# Stepwise mutation of a nanobody against Tistrella peptidase S1

A glycine lies in a strand of the binding site on peptidase S1 from Tistrella, leaving a stretch of backbone open among hydrophobic side chains.

Target sequence: MFVGGCLMLCPQALAADPEGARMAAPHFGTVQLTSGFVQDPYPVGVIGGGTVPAADFVAGCPGFLGGDRPDLVLDFQAGNRPLHLYAVAASDTALVVGFPDGSWRCADDGAAGDRNPALTIDAPASGRYAIWLAGVERRDLPVPGAVIVSEVEPYR

Starting nanobody: QVQLQESGGGLVQPGGSLRLSCAASGSTVSNNPVGWYRQAPGKQREPVAISLNPGNIVYAEPVKGRFTISRDNAQNKVYLQMNSLKPEDTAVYYCWLVDALRERASWGQGTQVTVSS

Co-folded model of the target and the binder:
């Protein structure tokens, strides 16, 4: 007698799927910017943090993020200026970014020696940037903050 | 220093309404992310309503259709209109703001909202 049971794998219990998350709709919206945008710096409020280790997305990256979808997506039309991405929060964070070419980067320290995580992309590609604000201090603690997009040098 | 001062909390019966106000000084409400969070006893502080940019607003699911966040740039204030209040809305409500130019986030001190018969 066959005992009916689910022999299907339960992939939901496995590790995060960074590529799937990179393509998912973001929690806090998609921002469309073209190089030379007038409101610069351009801040976007997010609530970061989550239960998935950021290291599952980028080896060595500290903190925890929402593993099912980005906090924010930037659809960027690049020009010939560097692009700066950084985060502001009241607690320690890391910035995790999935690039249009499918590569990943993590920043834990700020540009020019400040405490905010920051990435400078000297020759940015046009396309979709998937962005997370990872919470470093505690797993599954909401991390209020903002992701800031800028083509001017970081304040400092 | 950025300072945020909440007001407008109090005791209200279920189904009632309250309007919370947050006055900002040392930074501007216009063009900066602002929002409202709440913390019930024994729970973590949770987001309620976030104005990401002017015209782009996110509400927590339990409050959609009942709460409205708004800005008054001339008075440098943020509001939370709370309608159809329920006992589970009982919490301390906090205003927050990110000052993009100074790269700094700030919280207010909180205002108590109690929904009870």
């Amino acid at each position: 007698m066959f005992v009916g049971g689910c022999l299907m794998l339960c992939p939901q219990a496995l590790a995060a799927d960074p590529e799937g998350a990179r393509m998912a709709a973001p929690h806090f919206g998609t921002v469309q910017l073209t190089s030379g945008f007038v409101q610069d710096p351009y801040p976007v409020g997010v609530i970061g943090g989550g239960t998935v280790p950021a290291a599952d997305f980028v080896a060595g990256c500290p903190g925890f993020l929402g593993g099912d979808r980005p906090d924010l997506v930037l659809d960027f039309q690049a020009g010939n200026r560097p692009l700066h991405l950084y985060a502001v929060a009241a607690s320690d964070t890391a910035l995790v970014v999935g690039f249009p070419d499918g590569s990943w980067r993590c920043a834990d320290d700020g540009a020019a020696g400040d405490r905010n995580p920051a990435l400078t992309i000297d020759a940015p590609a046009s396309g979709r940037y998937a962005i997370w604000l990872a919470g470093v201090e505690r797993r599954d603690l909401p991390v209020p903050g903002a992701v800031i997009v800028s083509e001017v040098e970081p304040y400092r | 220093q950025v300072q945020l001062q909440e007001s407008g909390g109090g005791l209200v019966q279920p189904g009632g309404s309250l309007r919370l106000s947050c006055a900002a000084s040392g930074s501007t409400v216009s063009n900066n992310p602002v929002g409202w969070y709440r913390q019930a006893p024994g729970k973590q502080r949770e987001p309620v309503a976030i104005s990401l940019n002017p015209g782009n607003i996110v509400y927590a699911e339990p409050v959609k259709g009942r709460f409205t966040i708004s800005r008054d740039n001339a008075q440098n204030k943020v509001y939370l209109q709370m309608n159809s209040l329920k006992p589970e809305d009982t919490a301390v409500y906090y205003c927050w703001l990110v000052d993009a130019l100074r790269e700094r986030a700030s919280w207010g001190q909180g205002t108590q909202v109690t929904v009870s018969s």

Numbering is sequential along each chain, with no antibody scheme applied. Every structure here is computed, and every binding outcome is inferred from those structures, not measured.

In the starting model, binder P33 and L52 cover that glycine, target G45. CDR3 reaches target Y86, V88 and A89, while the framework meets target I47 and P144. Each step mutates the parent sequence, meaning the best design so far, and is compared with it.

## Step 1: L101R

L101R, in CDR3, improves predicted binding and is carried forward. Leucine only grazes target Y155, and arginine makes similarly slight contact with target P41. These contacts do not explain the gain.

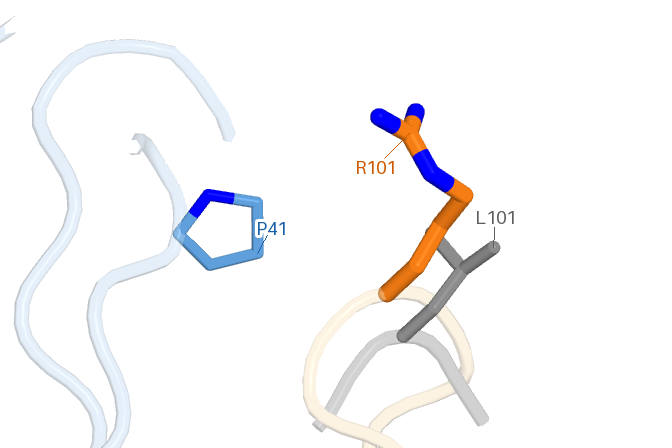
L101R beside target P41, with the old side chain in gray, the new one in orange and the target in blue. Here and below, any dashes link polar atoms that lie close in one sampled model; a bond that most other predictions lack is treated as absent in the text.

## Step 2: L52I

Predicted binding is much weaker with L52I in CDR2. Leucine rests against target F28, G45, V46 and I47, whereas isoleucine meets F28, V44 and G45. The pose shifts, and binder P47 and I50 lose target P144. The same bulk, branched closer to the backbone, may fit poorly against this strand.

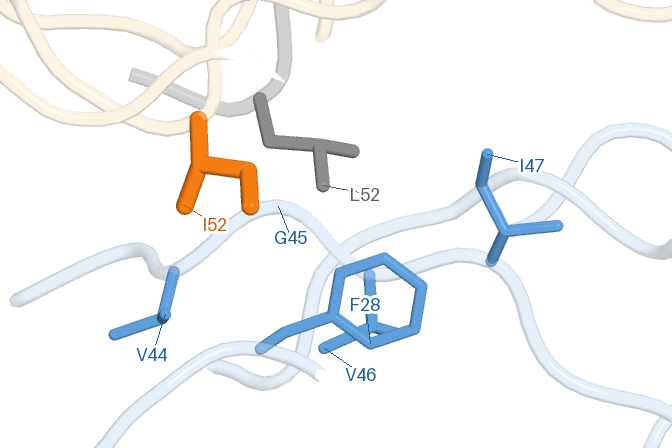
L52I with target F28 and V44 to I47.

## Step 3: N56F

The CDR2 mutation N56F greatly reduces predicted binding. Asparagine lies just within reach of target F28. With phenylalanine, the nanobody cannot be placed reliably on the target, so the loss cannot be traced to any contact.

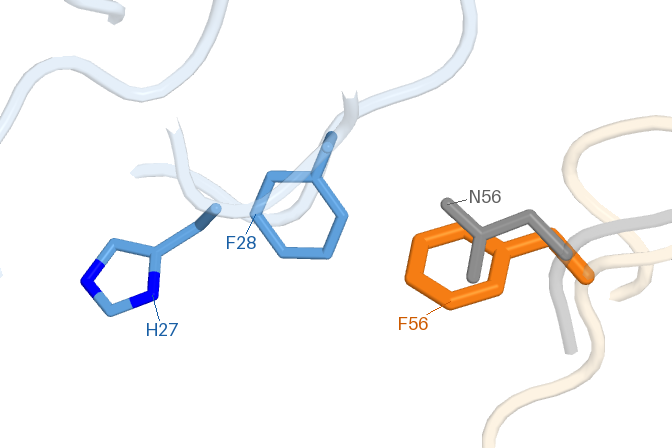
N56F near target H27 and F28.

## Step 4: L52T

L52T gives stronger predicted binding and enters the parent sequence. Of leucine's target partners F28, G45, V46 and I47, threonine keeps only G45. As the pose shifts, binder P47 trades target P144 for I47 and P142, binder I50 trades target P144 for G45, and binder W107 leaves target A90. A smaller side chain plausibly lets its neighbors settle better against the strand.

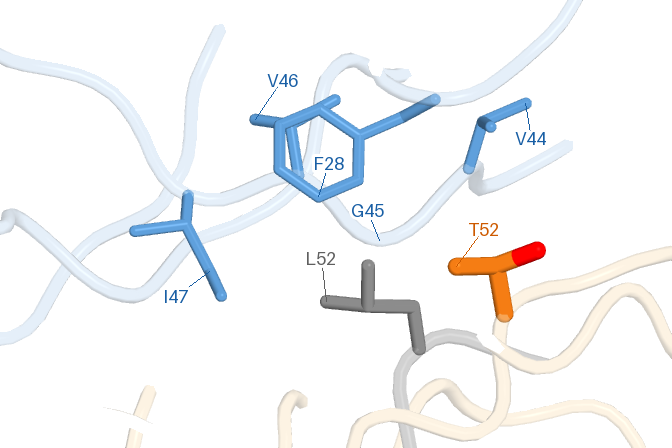
L52T with target F28 and V44 to I47.

## Step 5: P54A

With P54A in CDR2, predicted binding is essentially unchanged, and proline stays. Proline brushes target V31 and Y42; alanine does the same and adds a faint contact with V44. Neither side chain appears to contribute much.

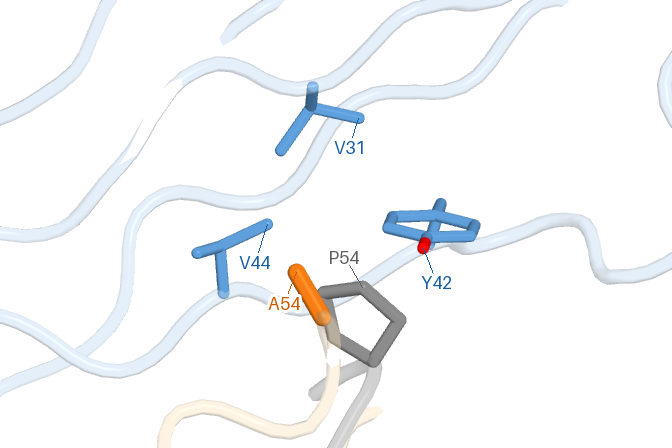
P54A near target V31, Y42 and V44.

## Step 6: I50G

Predicted binding is sharply reduced by I50G in CDR2. Isoleucine lies along target G45, V46 and I47, but glycine holds no consistent contact. Binder P47 also loses target P142, and binder W96 moves from target G145 to G45. Removing the side chain probably leaves a gap over this hydrophobic patch.

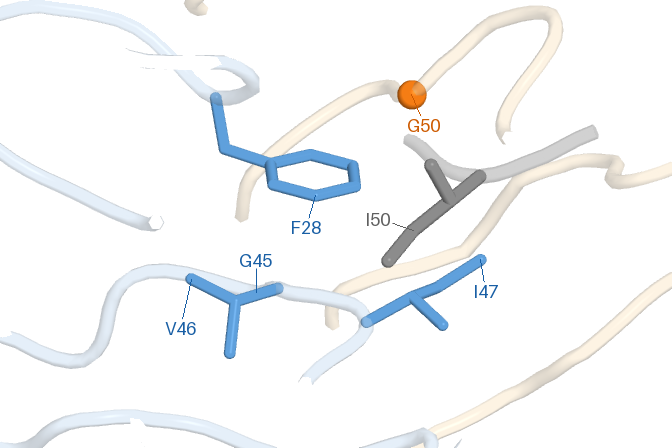
I50G with target F28, G45, V46 and I47.

## Step 7: E103Q

In CDR3, E103Q improves predicted binding and is retained. Glutamate sits against target Y86 and Y155, with a backbone hydrogen bond to target N116. Glutamine keeps the aromatic contacts and instead hydrogen-bonds to target Y86 and the backbone of P154 and R156. Binder W107 also regains target A90.

An amide can donate hydrogen bonds to backbone carbonyls, which a carboxylate cannot. Removing a negative charge near target E153 may also help.

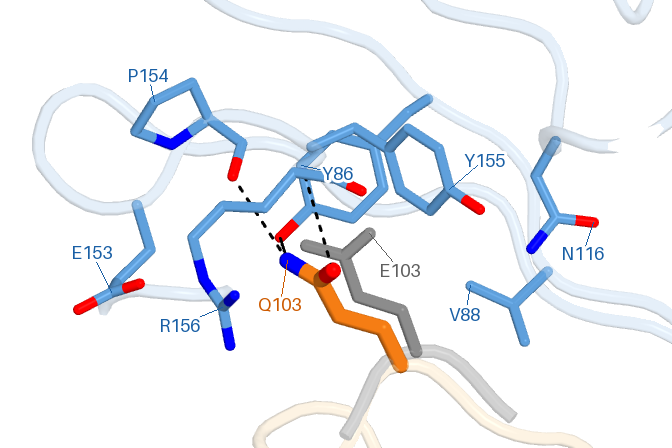
E103Q among target Y86, N116 and E153 to R156.

## Step 8: I50H

I50H weakens predicted binding. Isoleucine now contacts target F28, G45, V46 and I47; histidine keeps G45 and I47 and hydrogen-bonds to the V46 backbone, but loses F28. Hydrogen bonds rearrange elsewhere, with binder T52 gaining one to the target G45 backbone and binder Q103 losing its bond to target Y86. A flat, polar ring seems a poor substitute for aliphatic packing here.

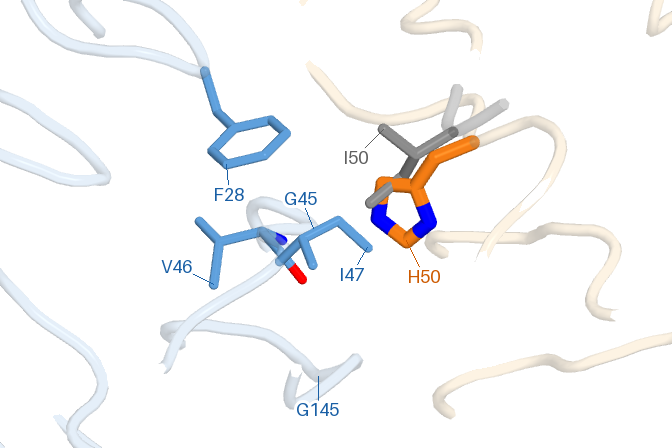
I50H with target F28, G45 to I47 and G145.

## Step 9: P33I

Predicted binding becomes far weaker with P33I in CDR1. Proline spans target P43, V44 and G45, while isoleucine touches P43 and A146. Despite some new contacts elsewhere, binder I50 loses target F28 and G45, and binder Q44 loses its hydrogen bond to the target D140 backbone. The compact proline ring may be what seats the nanobody along the strand.

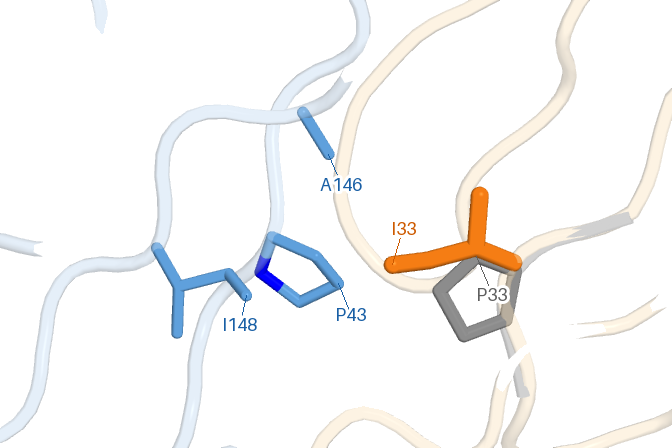
P33I with target P43, A146 and I148, the old binder superimposed on the new pose.

## Step 10: I50R

I50R strongly reduces predicted binding. Arginine contacts target F28 and G45 and hydrogen-bonds to their backbone, but gives up isoleucine's hold on V46 and I47. Binder N56 and V58 also lose interactions with target F28. The new bonds apparently do not offset placing a long, charged side chain on a nonpolar surface.

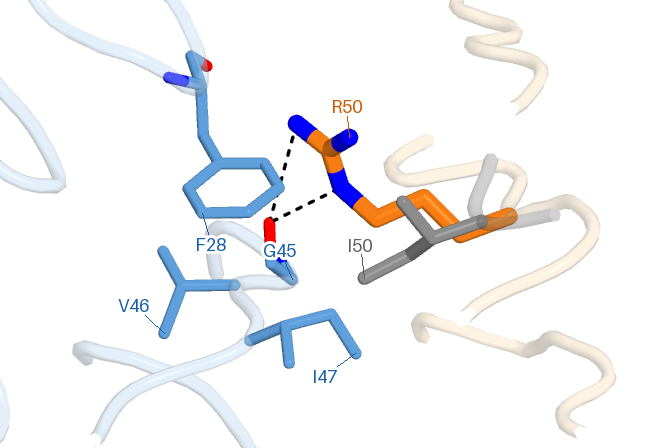
I50R with target F28, G45, V46 and I47.

## Step 11: R101L

The reversion R101L leaves predicted binding about the same, so arginine remains. Both side chains rest on target P41, and binder R45 gains a contact with target L141. The advantage of arginine in step 1 is no longer evident, which suggests that it depends on the surrounding sequence or pose.

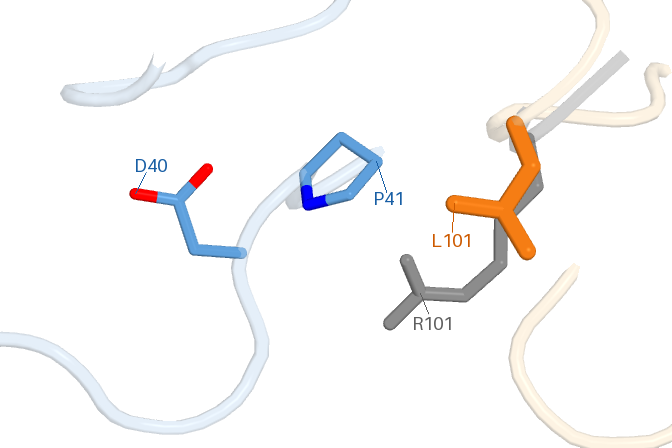
R101L beside target D40 and P41.

## Step 12: T52Y

With T52Y, predicted binding is much reduced. Threonine touches only target G45, whereas tyrosine adds F28, V44 and a hydrogen bond between its own backbone and that of G45. However, binder P33 loses target V44, and binder N56 loses its bond to the target F28 backbone. The large ring may gain its contacts by displacing its neighbors.

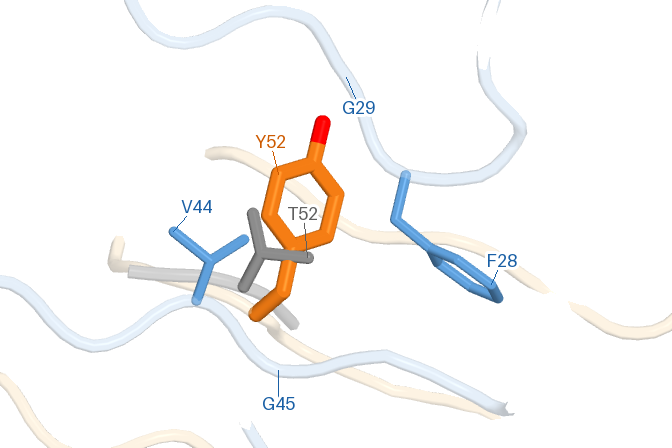
T52Y with target F28, G29, V44 and G45.

## Step 13: A105L

Predicted binding is stronger with A105L in CDR3, which joins the parent sequence. Alanine reaches only target A89, while leucine covers both A89 and A90. Binder Y37 gains a hydrogen bond to the target P142 backbone, although binder W96 loses target G145. The small target alanines likely leave room that a larger hydrophobic side chain can fill.

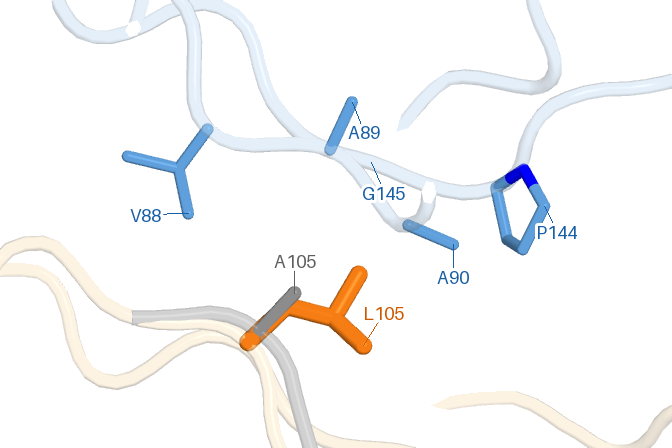
A105L with target V88 to A90, P144 and G145.

## Step 14: T52A

T52A makes no appreciable difference to predicted binding, and threonine is kept. In this parent sequence, threonine contacts target F28 and G45; alanine retains G45 and forms a backbone-to-backbone hydrogen bond with it. Several hydrogen bonds change elsewhere. Small size seems to matter more here than the threonine hydroxyl.

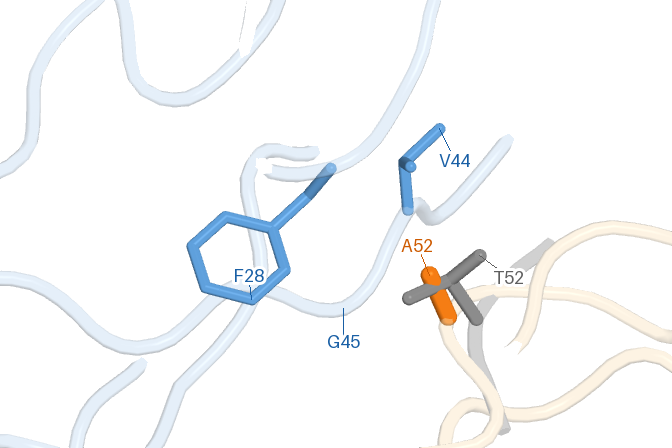
T52A with target F28, V44 and G45.

## Step 15: Q103R

Predicted binding holds roughly level with Q103R, which is not adopted. Arginine preserves the packing against target Y86 and Y155 and the bond to the P154 backbone, but lacks glutamine's hydrogen bonds to Y86 and R156. Both it and binder R101 form salt bridges with target E153. These gains and losses may balance, and both residues avoid the original negative charge.

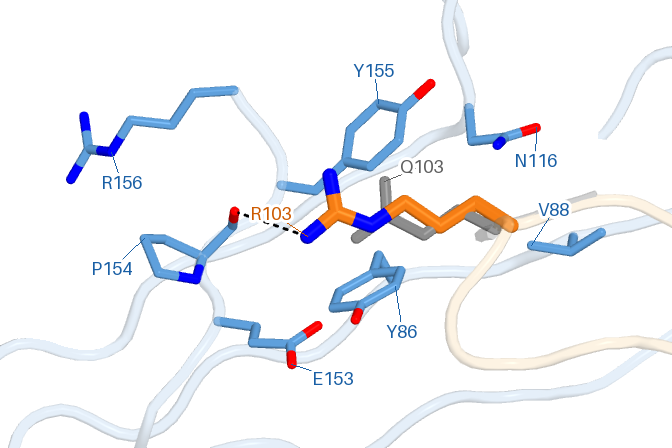
Q103R among target Y86, N116 and E153 to R156.

## Step 16: L105K

L105K reduces predicted binding. Lysine keeps leucine's contacts with target A89 and A90 and extends to P144. Binder Y37 and W107, however, both lose target P144, and Y37 loses its bond to the target P142 backbone. Lysine may crowd out these framework aromatics while bringing charge into a nonpolar patch.

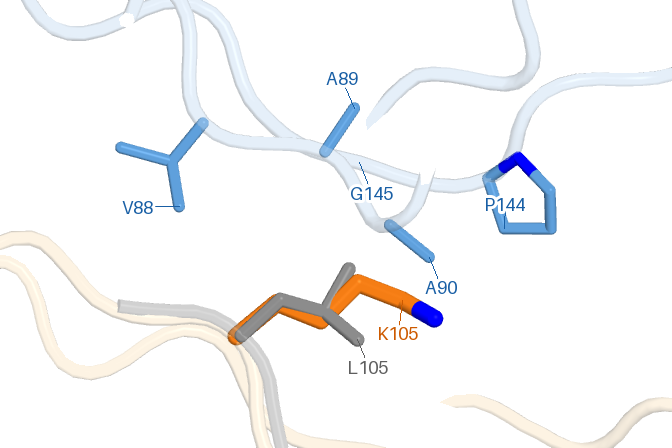
L105K with target V88 to A90, P144 and G145.

## Step 17: N53F

After N53F in CDR2, predicted binding is about unchanged, and asparagine stays. Asparagine lies against target Y42 and hydrogen-bonds to the P43 backbone. Phenylalanine keeps Y42 and replaces that bond with a contact to target Q39, apparently an even exchange.

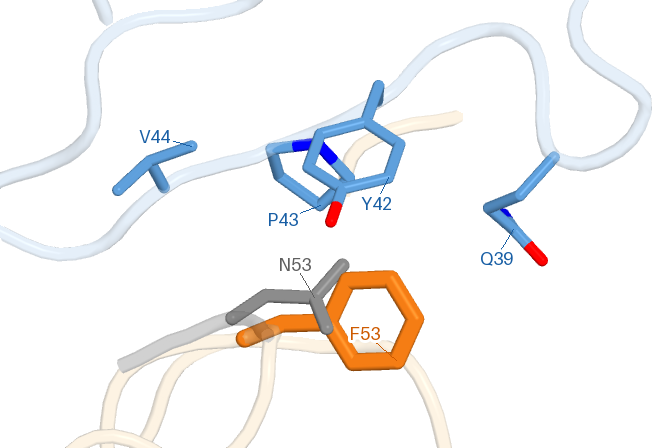
N53F with target Q39, Y42, P43 and V44.

## Step 18: N56Y

N56Y yields similar predicted binding and is not carried forward. Tyrosine packs against target F28 and G29, which asparagine only skims. Binder T52 loses target F28 but gains a hydrogen bond to the target G45 backbone. The contrast with N56F could reflect the hydroxyl or the changed parent sequence; these steps do not separate the two.

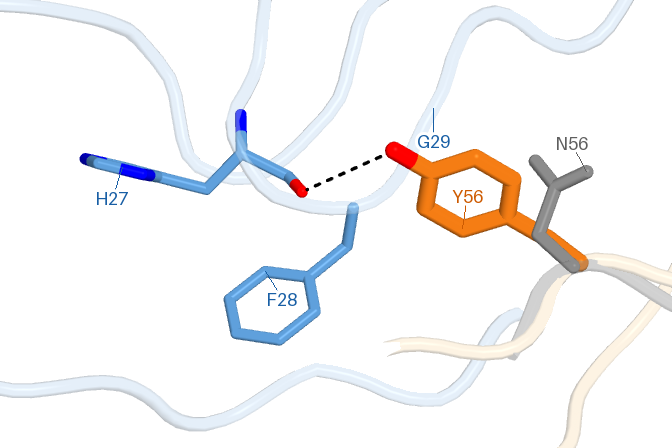
N56Y near target H27, F28 and G29.

## The resulting design: L52T+L101R+E103Q+A105L

The best design overall is the parent sequence established in step 13. Its predicted binding is far stronger than that of the starting nanobody, and its interface is modelled with confidence.

Final sequence: QVQLQESGGGLVQPGGSLRLSCAASGSTVSNNPVGWYRQAPGKQREPVAISTNPGNIVYAEPVKGRFTISRDNAQNKVYLQMNSLKPEDTAVYYCWLVDARRQRLSWGQGTQVTVSS

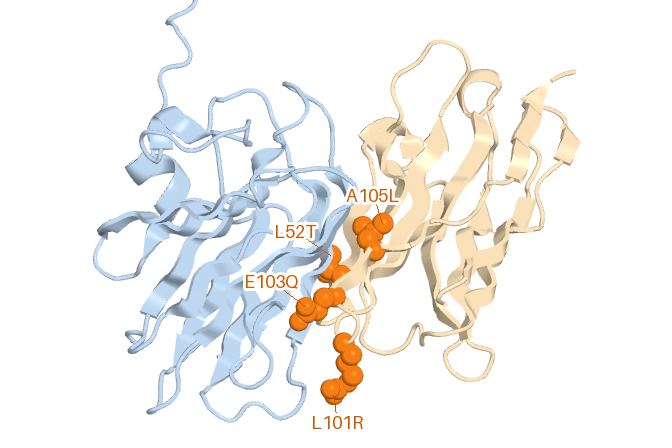
The final complex, with the target in pale blue, the binder in pale orange and side chains that differ from the start as orange spheres.

## What the target wants from a binder

The predictions favor close, largely nonpolar packing along the target strand from P43 to I47 and against nearby F28. On the binder, this means proline at 33, isoleucine at 50 and a small residue, threonine or alanine, at 52. Predicted binding is weaker with isoleucine at 33, with glycine, histidine or arginine at 50, and with bulk at 52, even when new hydrogen bonds appear.

In CDR3, the models favor a hydrogen-bond donor without negative charge at 103, either glutamine or arginine, against target Y86 and Y155. At 105 they prefer leucine to alanine or lysine, covering target A89 and A90 while binder Y37 and W107 remain on target P144.

Binder positions 53 and 54 tolerate the substitutions tried, whereas results at 56 and 101 are mixed. Overall, the predictions favor side chains that fit the available space and disfavor extra bulk or charge that disturbs the hydrophobic packing around them.